# Fitting a minibinder to a bacterial TIR domain

A tryptophan, with its broad, flat ring, is the most distinctive residue of this site. It belongs to the target, a toll/interleukin-1 receptor (TIR) domain-containing protein from *Candidatus* Thiosymbion oneisti. All structures and effects on binding described here were computed, not measured.

Target: MNVFISYSPEDSEWANTLAERLRSAGFGVWDPETELYPGDNFALKIAEALENADAMVALVSPDAMASEWVRREIDFALGASQFSGRLIPVVVRPTEGFPWILRKLKPISPEGGPSAAADSVVQALQRAA

Starting binder: SRRLLRRRARRFKRELERFRRAARASGDGDDDDAFEIFLALASARAALRILDAADDDDDDDDDDEARDSVQQAVRFIRRVLRRLRRRRRRR

Folding the sequences together gives this model.
Amino acid sequence: MNVFISYSPEDSEWANTLAERLRSAGFGVWDPETELYPGDNFALKIAEALENADAMVALVSPDAMASEWVRREIDFALGASQFSGRLIPVVVRPTEGFPWILRKLKPISPEGGPSAAADSVVQALQRAA
Amino acid sequence: SRRLLRRRARRFKRELERFRRAARASGDGDDDDAFEIFLALASARAALRILDAADDDDDDDDDDEARDSVQQAVRFIRRVLRRLRRRRRRR
């Protein structure tokens, strides 16, 4: 199962913890900060990663919700049938303007920090597998 | 109303599909245009998904929030369509 992690750079500590734990659990992980290099066509690489992904973990924060890239990635997951039951929002900081549709997906709370959230994400994806 | 927003999203989706087909057929594809069409189609599909979720929920508060979310998607799609239409006219 290939997991796309959607996040803003400000949330990279959480993203790194989640990616490490997902990889340890046997998931493939696509993380923009580690998969994109100078000289890459970022647009094509991101589109390819989204089309190949089976699940998305979306880190929700004020910075993430202000990011056009993060918003477009989430839109892709909302509209693509391969992500049905496999779009998992993780709240990393309190966020106003948090989209209603994501709130209905039972977001994982920031309580317990990034390690507790990673455990919950792994469990949620294992149930969806 | 959700009915009007749904009709608009479907119309936008059809127009974006026409641009995608035209770009593929011409062989003169601009990678930036292809990517913008890809994202705009994703936003149109997301808008329809949001409206379907709101139809399954009879809470009036959910209706207002669904409308706001769809309007954000519509604004992005409209921006992309304006650029694509402008480029077509410059032929």
């Amino acid at each position: 199962m290939n997991v796309f992690i959607s996040y803003s750079p400000e949330d990279s500590e959480w993203a790194n913890t989640l990616a490490e734990r997902l990889r340890s659990a046997g998931f493939g992980v696509w993380d923009p900060e580690t998969e994109l290099y100078p000289g890459d066509n970022f647009a094509l690489k991101i589109a390819e990663a989204l089309e190949n992904a089976d699940a998305m973990v979306a880190l929700v924060s004020p910075d993430a919700m202000a990011s056009e890239w993060v918003r477009r990635e989430i839109d892709f997951a909302l509209g693509a049938s391969q992500f049905s039951g496999r779009l998992i929002p993780v709240v990393v900081r309190p966020t106003e303007g948090f989209p209603w549709i994501l709130r209905k997906l039972k977001p994982i709370s920031p309580e317990g920090g990034p390690s507790a959230a990673a455990d919950s994400v792994v469990q949620a994806l294992q149930r969806a597998a | 109303s959700r009915r009007l927003l749904r009709r608009r999203a479907r119309r936008f989706k059809r127009e974006l599909e026409r641009f995608r087909r035209a770009a593929r057929a011409s062989g003169d594809g601009d990678d930036d245009d292809a990517f913008e069409i890809f994202l705009a189609l994703a936003s149109a599909r997301a808008a329809l998904r949001i409206l379907d979720a709101a139809d399954d929920d009879d809470d009036d508060d959910d209706d207002d929030e669904a409308r706001d979310s769809v309007q954000q998607a519509v604004r992005f799609i409209r921006r992309v369509l304006r650029r694509l239409r402008r480029r077509r006219r410059r032929r």

The 91-residue binder met the target mainly through its second and third helices. Each mutant was built from the best design so far and compared with it.

## 1. Positions 39, 46, 49 and 53

The first mutant put methionine in place of the binder's Leu39, isoleucine in place of Ala46 and Ala53, and leucine in place of Arg49. It showed greatly reduced predicted binding. These second-helix positions had faced the target's Arg72, Asp75, Leu78 and Trp100. The model could no longer place the binder reliably, so no single replacement could be blamed. The starting design stayed.

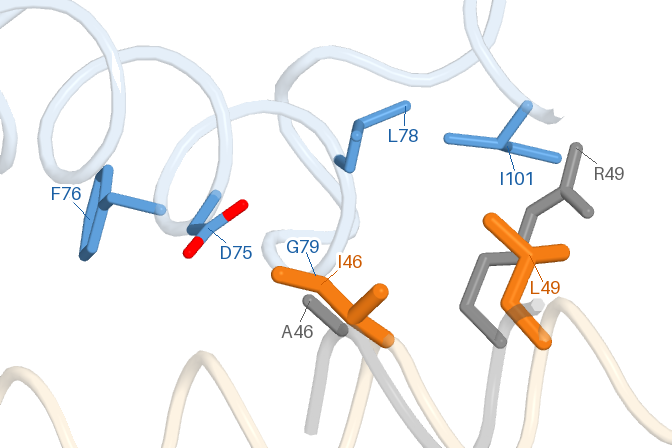
Isoleucine at 46 and leucine at 49 near the target's Asp75 and Leu78, with old side chains gray, new ones orange and target residues blue. Dashes in these pictures mark polar contacts in a single prediction; some don't hold up in repeat predictions, and the text doesn't count them.

## 2. Position 72

With aspartate in place of the binder's Gln72, the predicted grip tightened greatly. The glutamine, on the third helix, had hydrogen-bonded to the target's Arg71. Aspartate formed salt bridges with both Arg71 and Arg72 of the target, suggesting that these adjacent positive charges suited a negative partner. This became the best design so far.

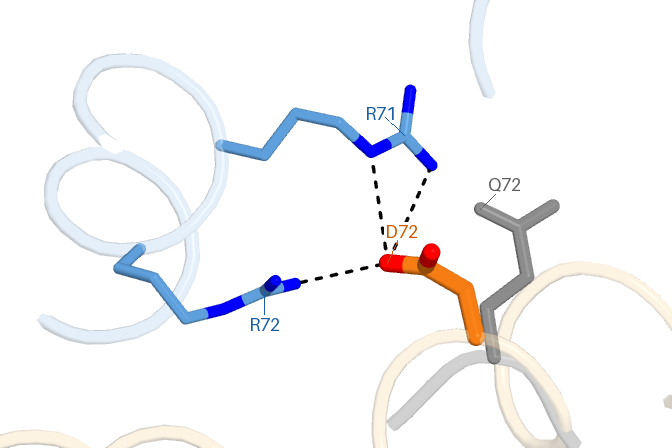
Aspartate in place of Gln72, with the target's Arg71 and Arg72.

## 3. Position 77

Valine in place of Ile77 had little consequence for predicted binding. Neither side chain kept up any contact with the target from this third-helix position, which probably explains the tolerance, although the binder's Ala54 did lose touch with the target's Trp100. Isoleucine was retained.

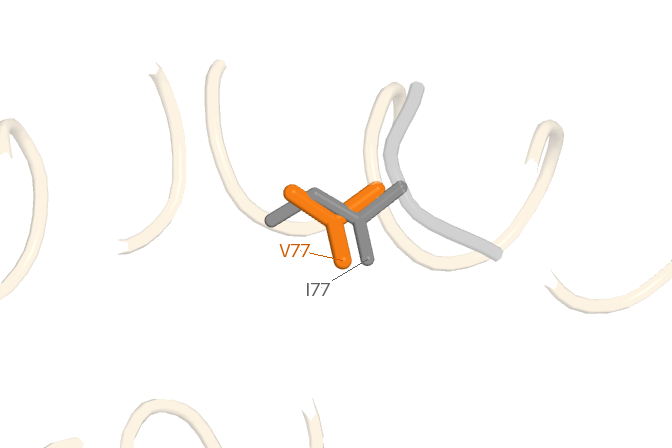
Valine in place of Ile77, with no target residue near enough to draw.

## 4. Position 38

The model suggested that leucine in place of Phe38 hindered recognition. The ring, on the second helix, had rested against the target's Ala47, Leu50, Glu51 and Phe76. Leucine reached only Glu51 and Phe76, and nearby binder residues Asp31, Phe35 and Leu39 also lost contacts. The smaller side chain apparently underfilled this largely hydrophobic patch, and phenylalanine stayed.

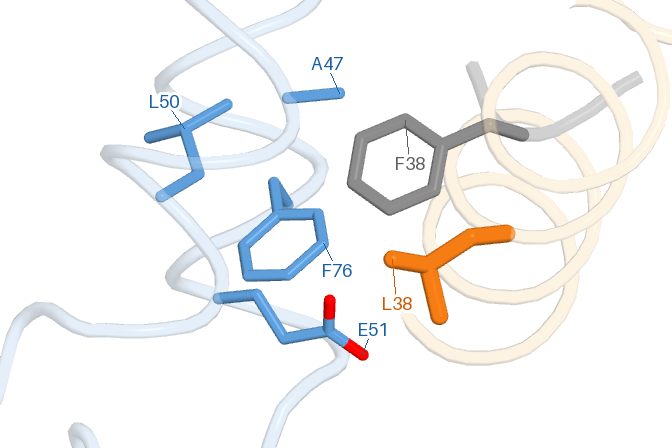
Leucine in place of Phe38, with the target's Ala47, Leu50, Glu51 and Phe76.

## 5. Positions 39, 46, 53 and 72

Under glutamate in place of Leu39, proline in place of Ala46, arginine in place of Ala53 and asparagine in place of Asp72, predicted affinity fell steeply. No dependable binding arrangement emerged. Proline can disrupt a helix, and asparagine lacks the charge that had paired with the target's arginines, but neither was tested alone. All four replacements were dropped.

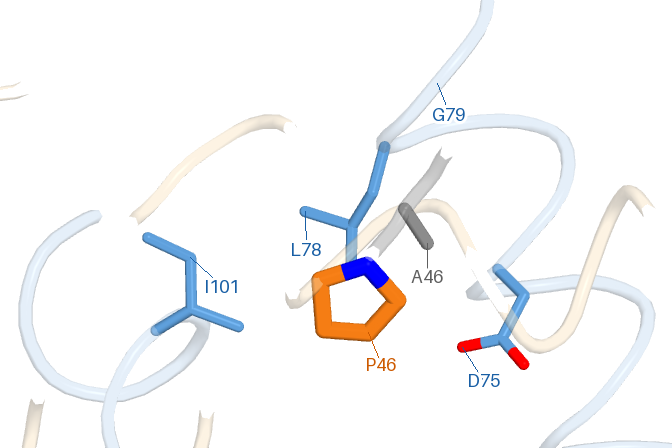
Proline in place of Ala46, overlaid on the earlier design's pose, near the target's Asp75 and Leu78.

## 6. Position 73

The mutant with isoleucine in place of Ala73 showed reduced predicted binding. Alanine had only grazed the target's Asp75 from the third helix. Isoleucine pressed against it, while the binder's Ser43 lost its hydrogen bond to the target's Arg72. A bulky hydrocarbon may have disturbed this polar neighborhood, and alanine stayed.

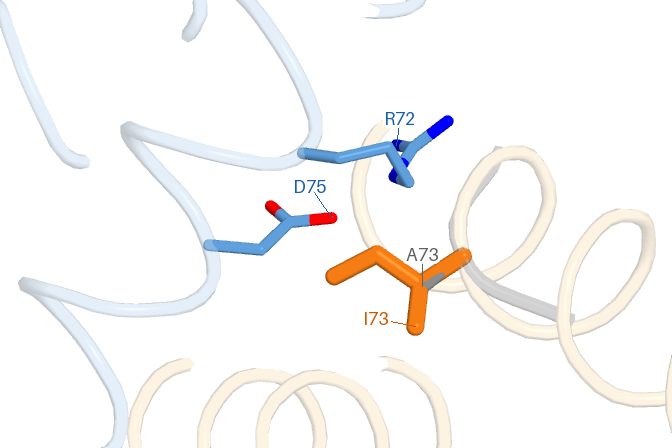
Isoleucine in place of Ala73, with the target's Arg72 and Asp75.

## 7. Position 53

With serine in place of Ala53, the modelled grip loosened. Both residues lay against the target's Trp100, so the contacts alone did not explain the difference. A hydroxyl may be a poorer neighbor for that ring than a plain methyl group. Serine was not kept.

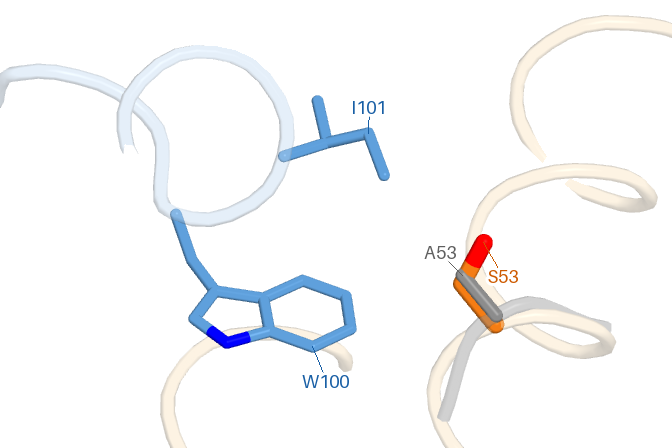
Serine in place of Ala53, with the target's Trp100 and Ile101.

## 8. Position 42

The predicted consequence of phenylalanine in place of Ala42 was much weaker binding. From the second helix, alanine had touched the target's Phe76, and the new ring reached Gly79 and Ala80 as well. Extra contact need not mean a better fit, and the gap here was probably too narrow for a ring. The mutant was set aside.

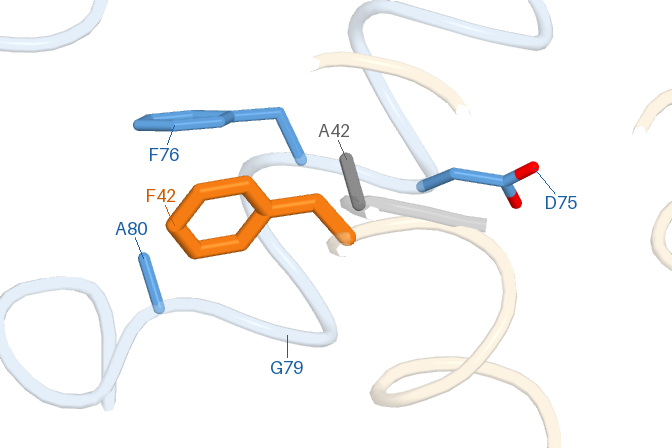
Phenylalanine in place of Ala42, with the target's Phe76, Gly79 and Ala80.

## 9. Position 54

According to the model, isoleucine in place of Ala54 severely hindered recognition. This second-helix position lay against the target's Trp100 both before and after, leaving the drop unexplained by contacts. Crowding by the branched side chain was one possibility. Alanine remained.

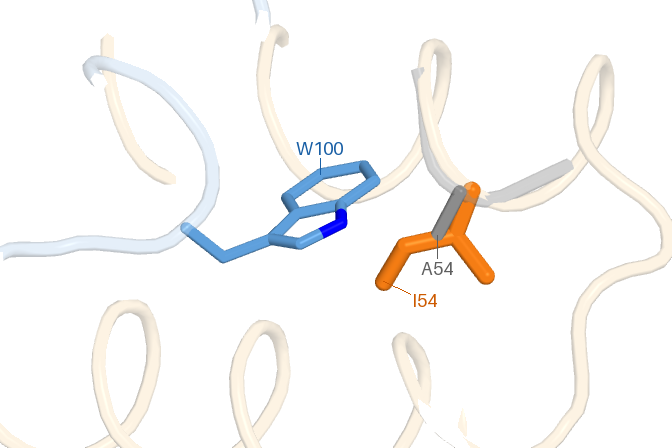
Isoleucine in place of Ala54, with the target's Trp100.

## 10. Positions 45, 69, 72 and 76

With leucine in place of Arg45 and Ser69, methionine in place of Asp72 and tryptophan in place of the binder's Phe76, computed affinity dropped sharply. The original residues had faced the target's Gly79, Pro99, Trp100, Glu68, Arg71 and Arg72, but the mutant's position on the target was uncertain. Losing the aspartate's charge may have contributed, though the effects could not be separated. None of these replacements was kept.

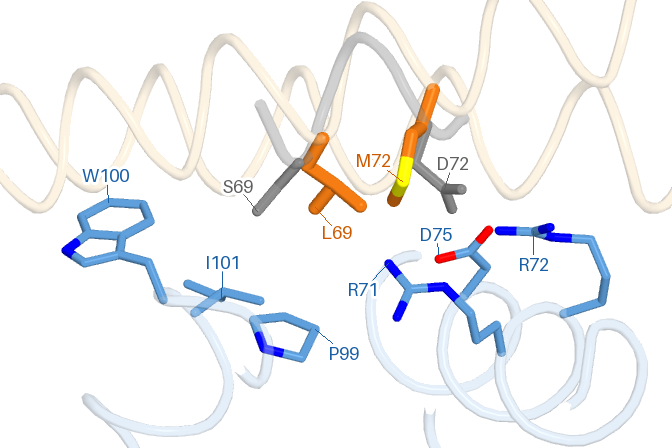
Leucine at 69 and methionine at 72, overlaid on the earlier design's pose, near the target's Arg71, Arg72, Pro99 and Trp100.

## 11. Position 53

The mutant with valine in place of Ala53 showed improved predicted binding. Valine kept alanine's contact with the target's Trp100 and also reached Ile101. Together with the serine result, this suggested a preference for a modest hydrophobic side chain. The isoleucine of the first mutant had come with too many other changes to set a size limit. The valine mutant became the best design so far.

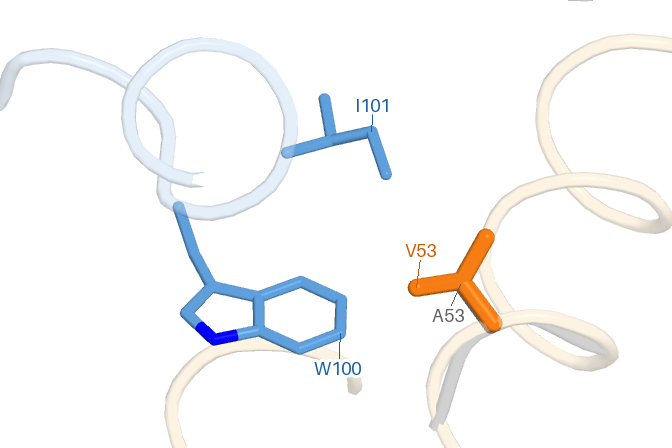
Valine in place of Ala53, with the target's Trp100 and Ile101.

## 12. Position 38

Tyrosine in place of Phe38 loosened the predicted grip. It gained a hydrogen bond to the target's Glu51 and still touched Ala47 and Phe76, but no longer met Leu50. Leucine had lost that same contact, so reaching Leu50 may matter more than adding a polar bond. Phenylalanine stayed.

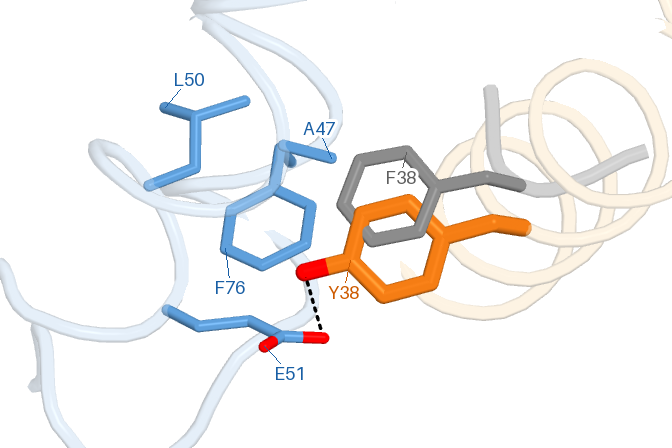
Tyrosine in place of Phe38, with the target's Ala47, Leu50, Glu51 and Phe76.

## 13. Position 72

Glutamate in place of Asp72 left predicted binding essentially intact. The longer acid kept the salt bridge to the target's Arg72, but merely leaned on Arg71 and came near the like-charged Glu68 and Asp75. Since glutamine had fared much worse than aspartate, charge seemed to matter more than length. Aspartate was retained.

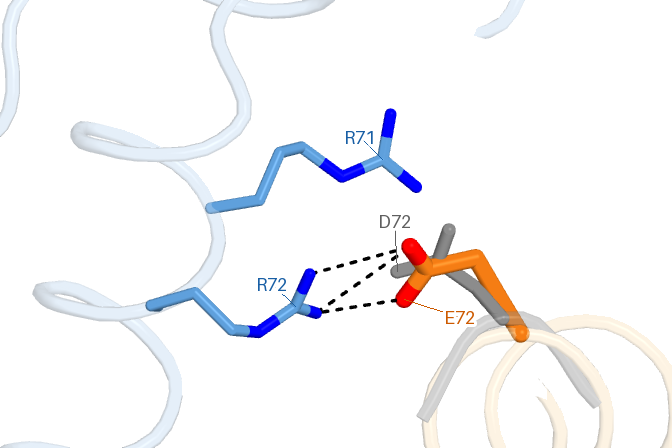
Glutamate in place of Asp72, with the target's Arg71 and Arg72.

## 14. Position 69

The model suggested that glycine in place of Ser69 made little difference to recognition. Serine, on the third helix, had only brushed the target's Pro99 and Trp100, so it probably contributed little. Glycine made no lasting contact, and the binder's Asp62 lost its salt bridge to the target's Lys104 without evident cost. Serine stayed.

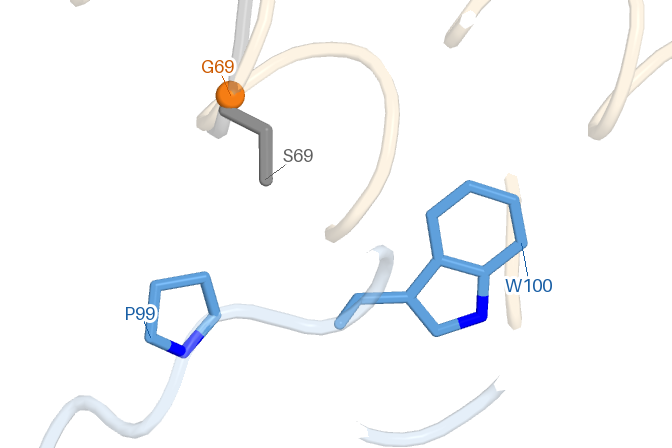
Glycine in place of Ser69, with the target's Pro99 and Trp100.

## 15. Positions 31, 42, 69 and 73

Under serine in place of Asp31 and Ala73, glycine in place of Ala42 and aspartate in place of Ser69, predicted affinity rose. Asp69 settled against the target's Pro99 and Trp100 and hydrogen-bonded to the backbone of Trp100 and Ile101. Ser73 hydrogen-bonded to the target's Asp75, a polar pairing that isoleucine could not have offered.

Meanwhile, loop position 31 gave up its hydrogen bond to the target's Asn41, and Gly42 only skimmed the target's Asp75 and Phe76. The new hydrogen bonds plausibly helped, but no replacement was tested alone. All four entered the best design so far.

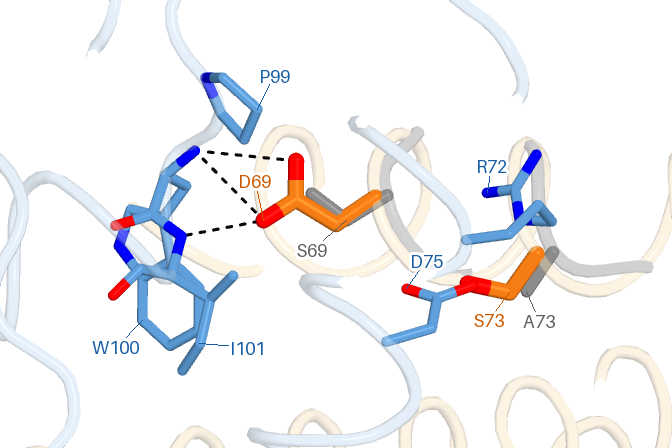
Aspartate at 69 and serine at 73, with the target's Asp75, Pro99, Trp100 and Ile101.

## 16. Position 50

With aspartate in place of Ile50, the predicted grip loosened greatly. From the second helix, isoleucine had covered the target's Trp100 and Ile101, whereas aspartate touched only Ile101. The binder's Ala46 also left the target's Leu78, and Asp69 lost its packing against Trp100 and its bond to the Ile101 backbone. A charge in this hydrophobic patch probably unsettled its neighbors. Isoleucine stayed.

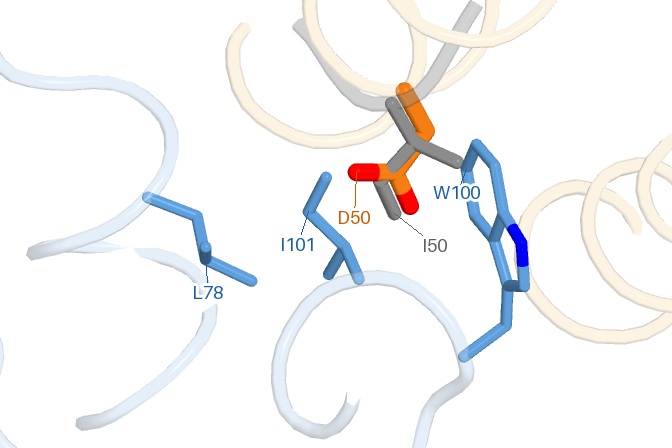
Aspartate in place of Ile50, with the target's Leu78, Trp100 and Ile101.

## What this target wants

The best design overall was mutant 15, carrying Ser31, Gly42, Val53, Asp69, Asp72 and Ser73. It was predicted to bind far better than the starting design, with a confidently modelled interface.

Final binder: SRRLLRRRARRFKRELERFRRAARASGDGDSDDAFEIFLALGSARAALRILDVADDDDDDDDDDEARDDVQDSVRFIRRVLRRLRRRRRRR

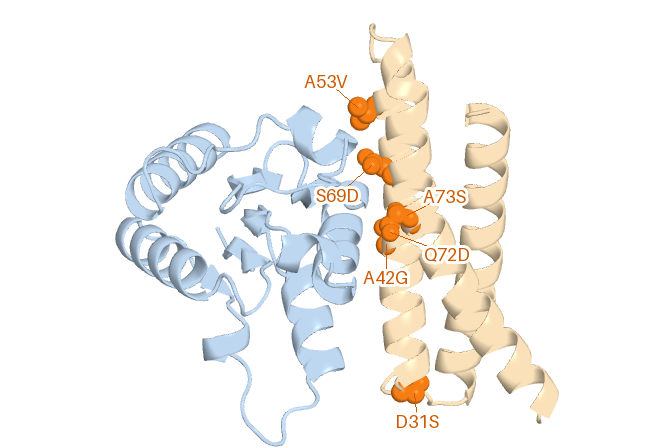
The final complex, with the target pale blue, the binder pale orange and side chains that differ from the start as orange spheres.

The predictions favored hydrophobic cover at two patches. The target's Trp100 and Ile101 suited the binder's Ile50 and Val53, while its Ala47, Leu50, Glu51 and Phe76 suited phenylalanine at binder position 38 over leucine or tyrosine.

They also favored an acid at binder position 72, facing the target's Arg71 and Arg72. Asp69 against the target's backbone and Ser73 against its Asp75 looked useful, though they were supported only as part of a group. Other binder residues, including Phe35, Ser43 and the charged Asp57, Asp62, Glu65 and Arg79, made contacts but were never varied.

The predictions argued against bulk at binder positions 42, 54 and 73, a negative charge at 50 and a hydroxyl at 53. Side chains that matched the available space and polarity fared better than those that simply touched more of the target.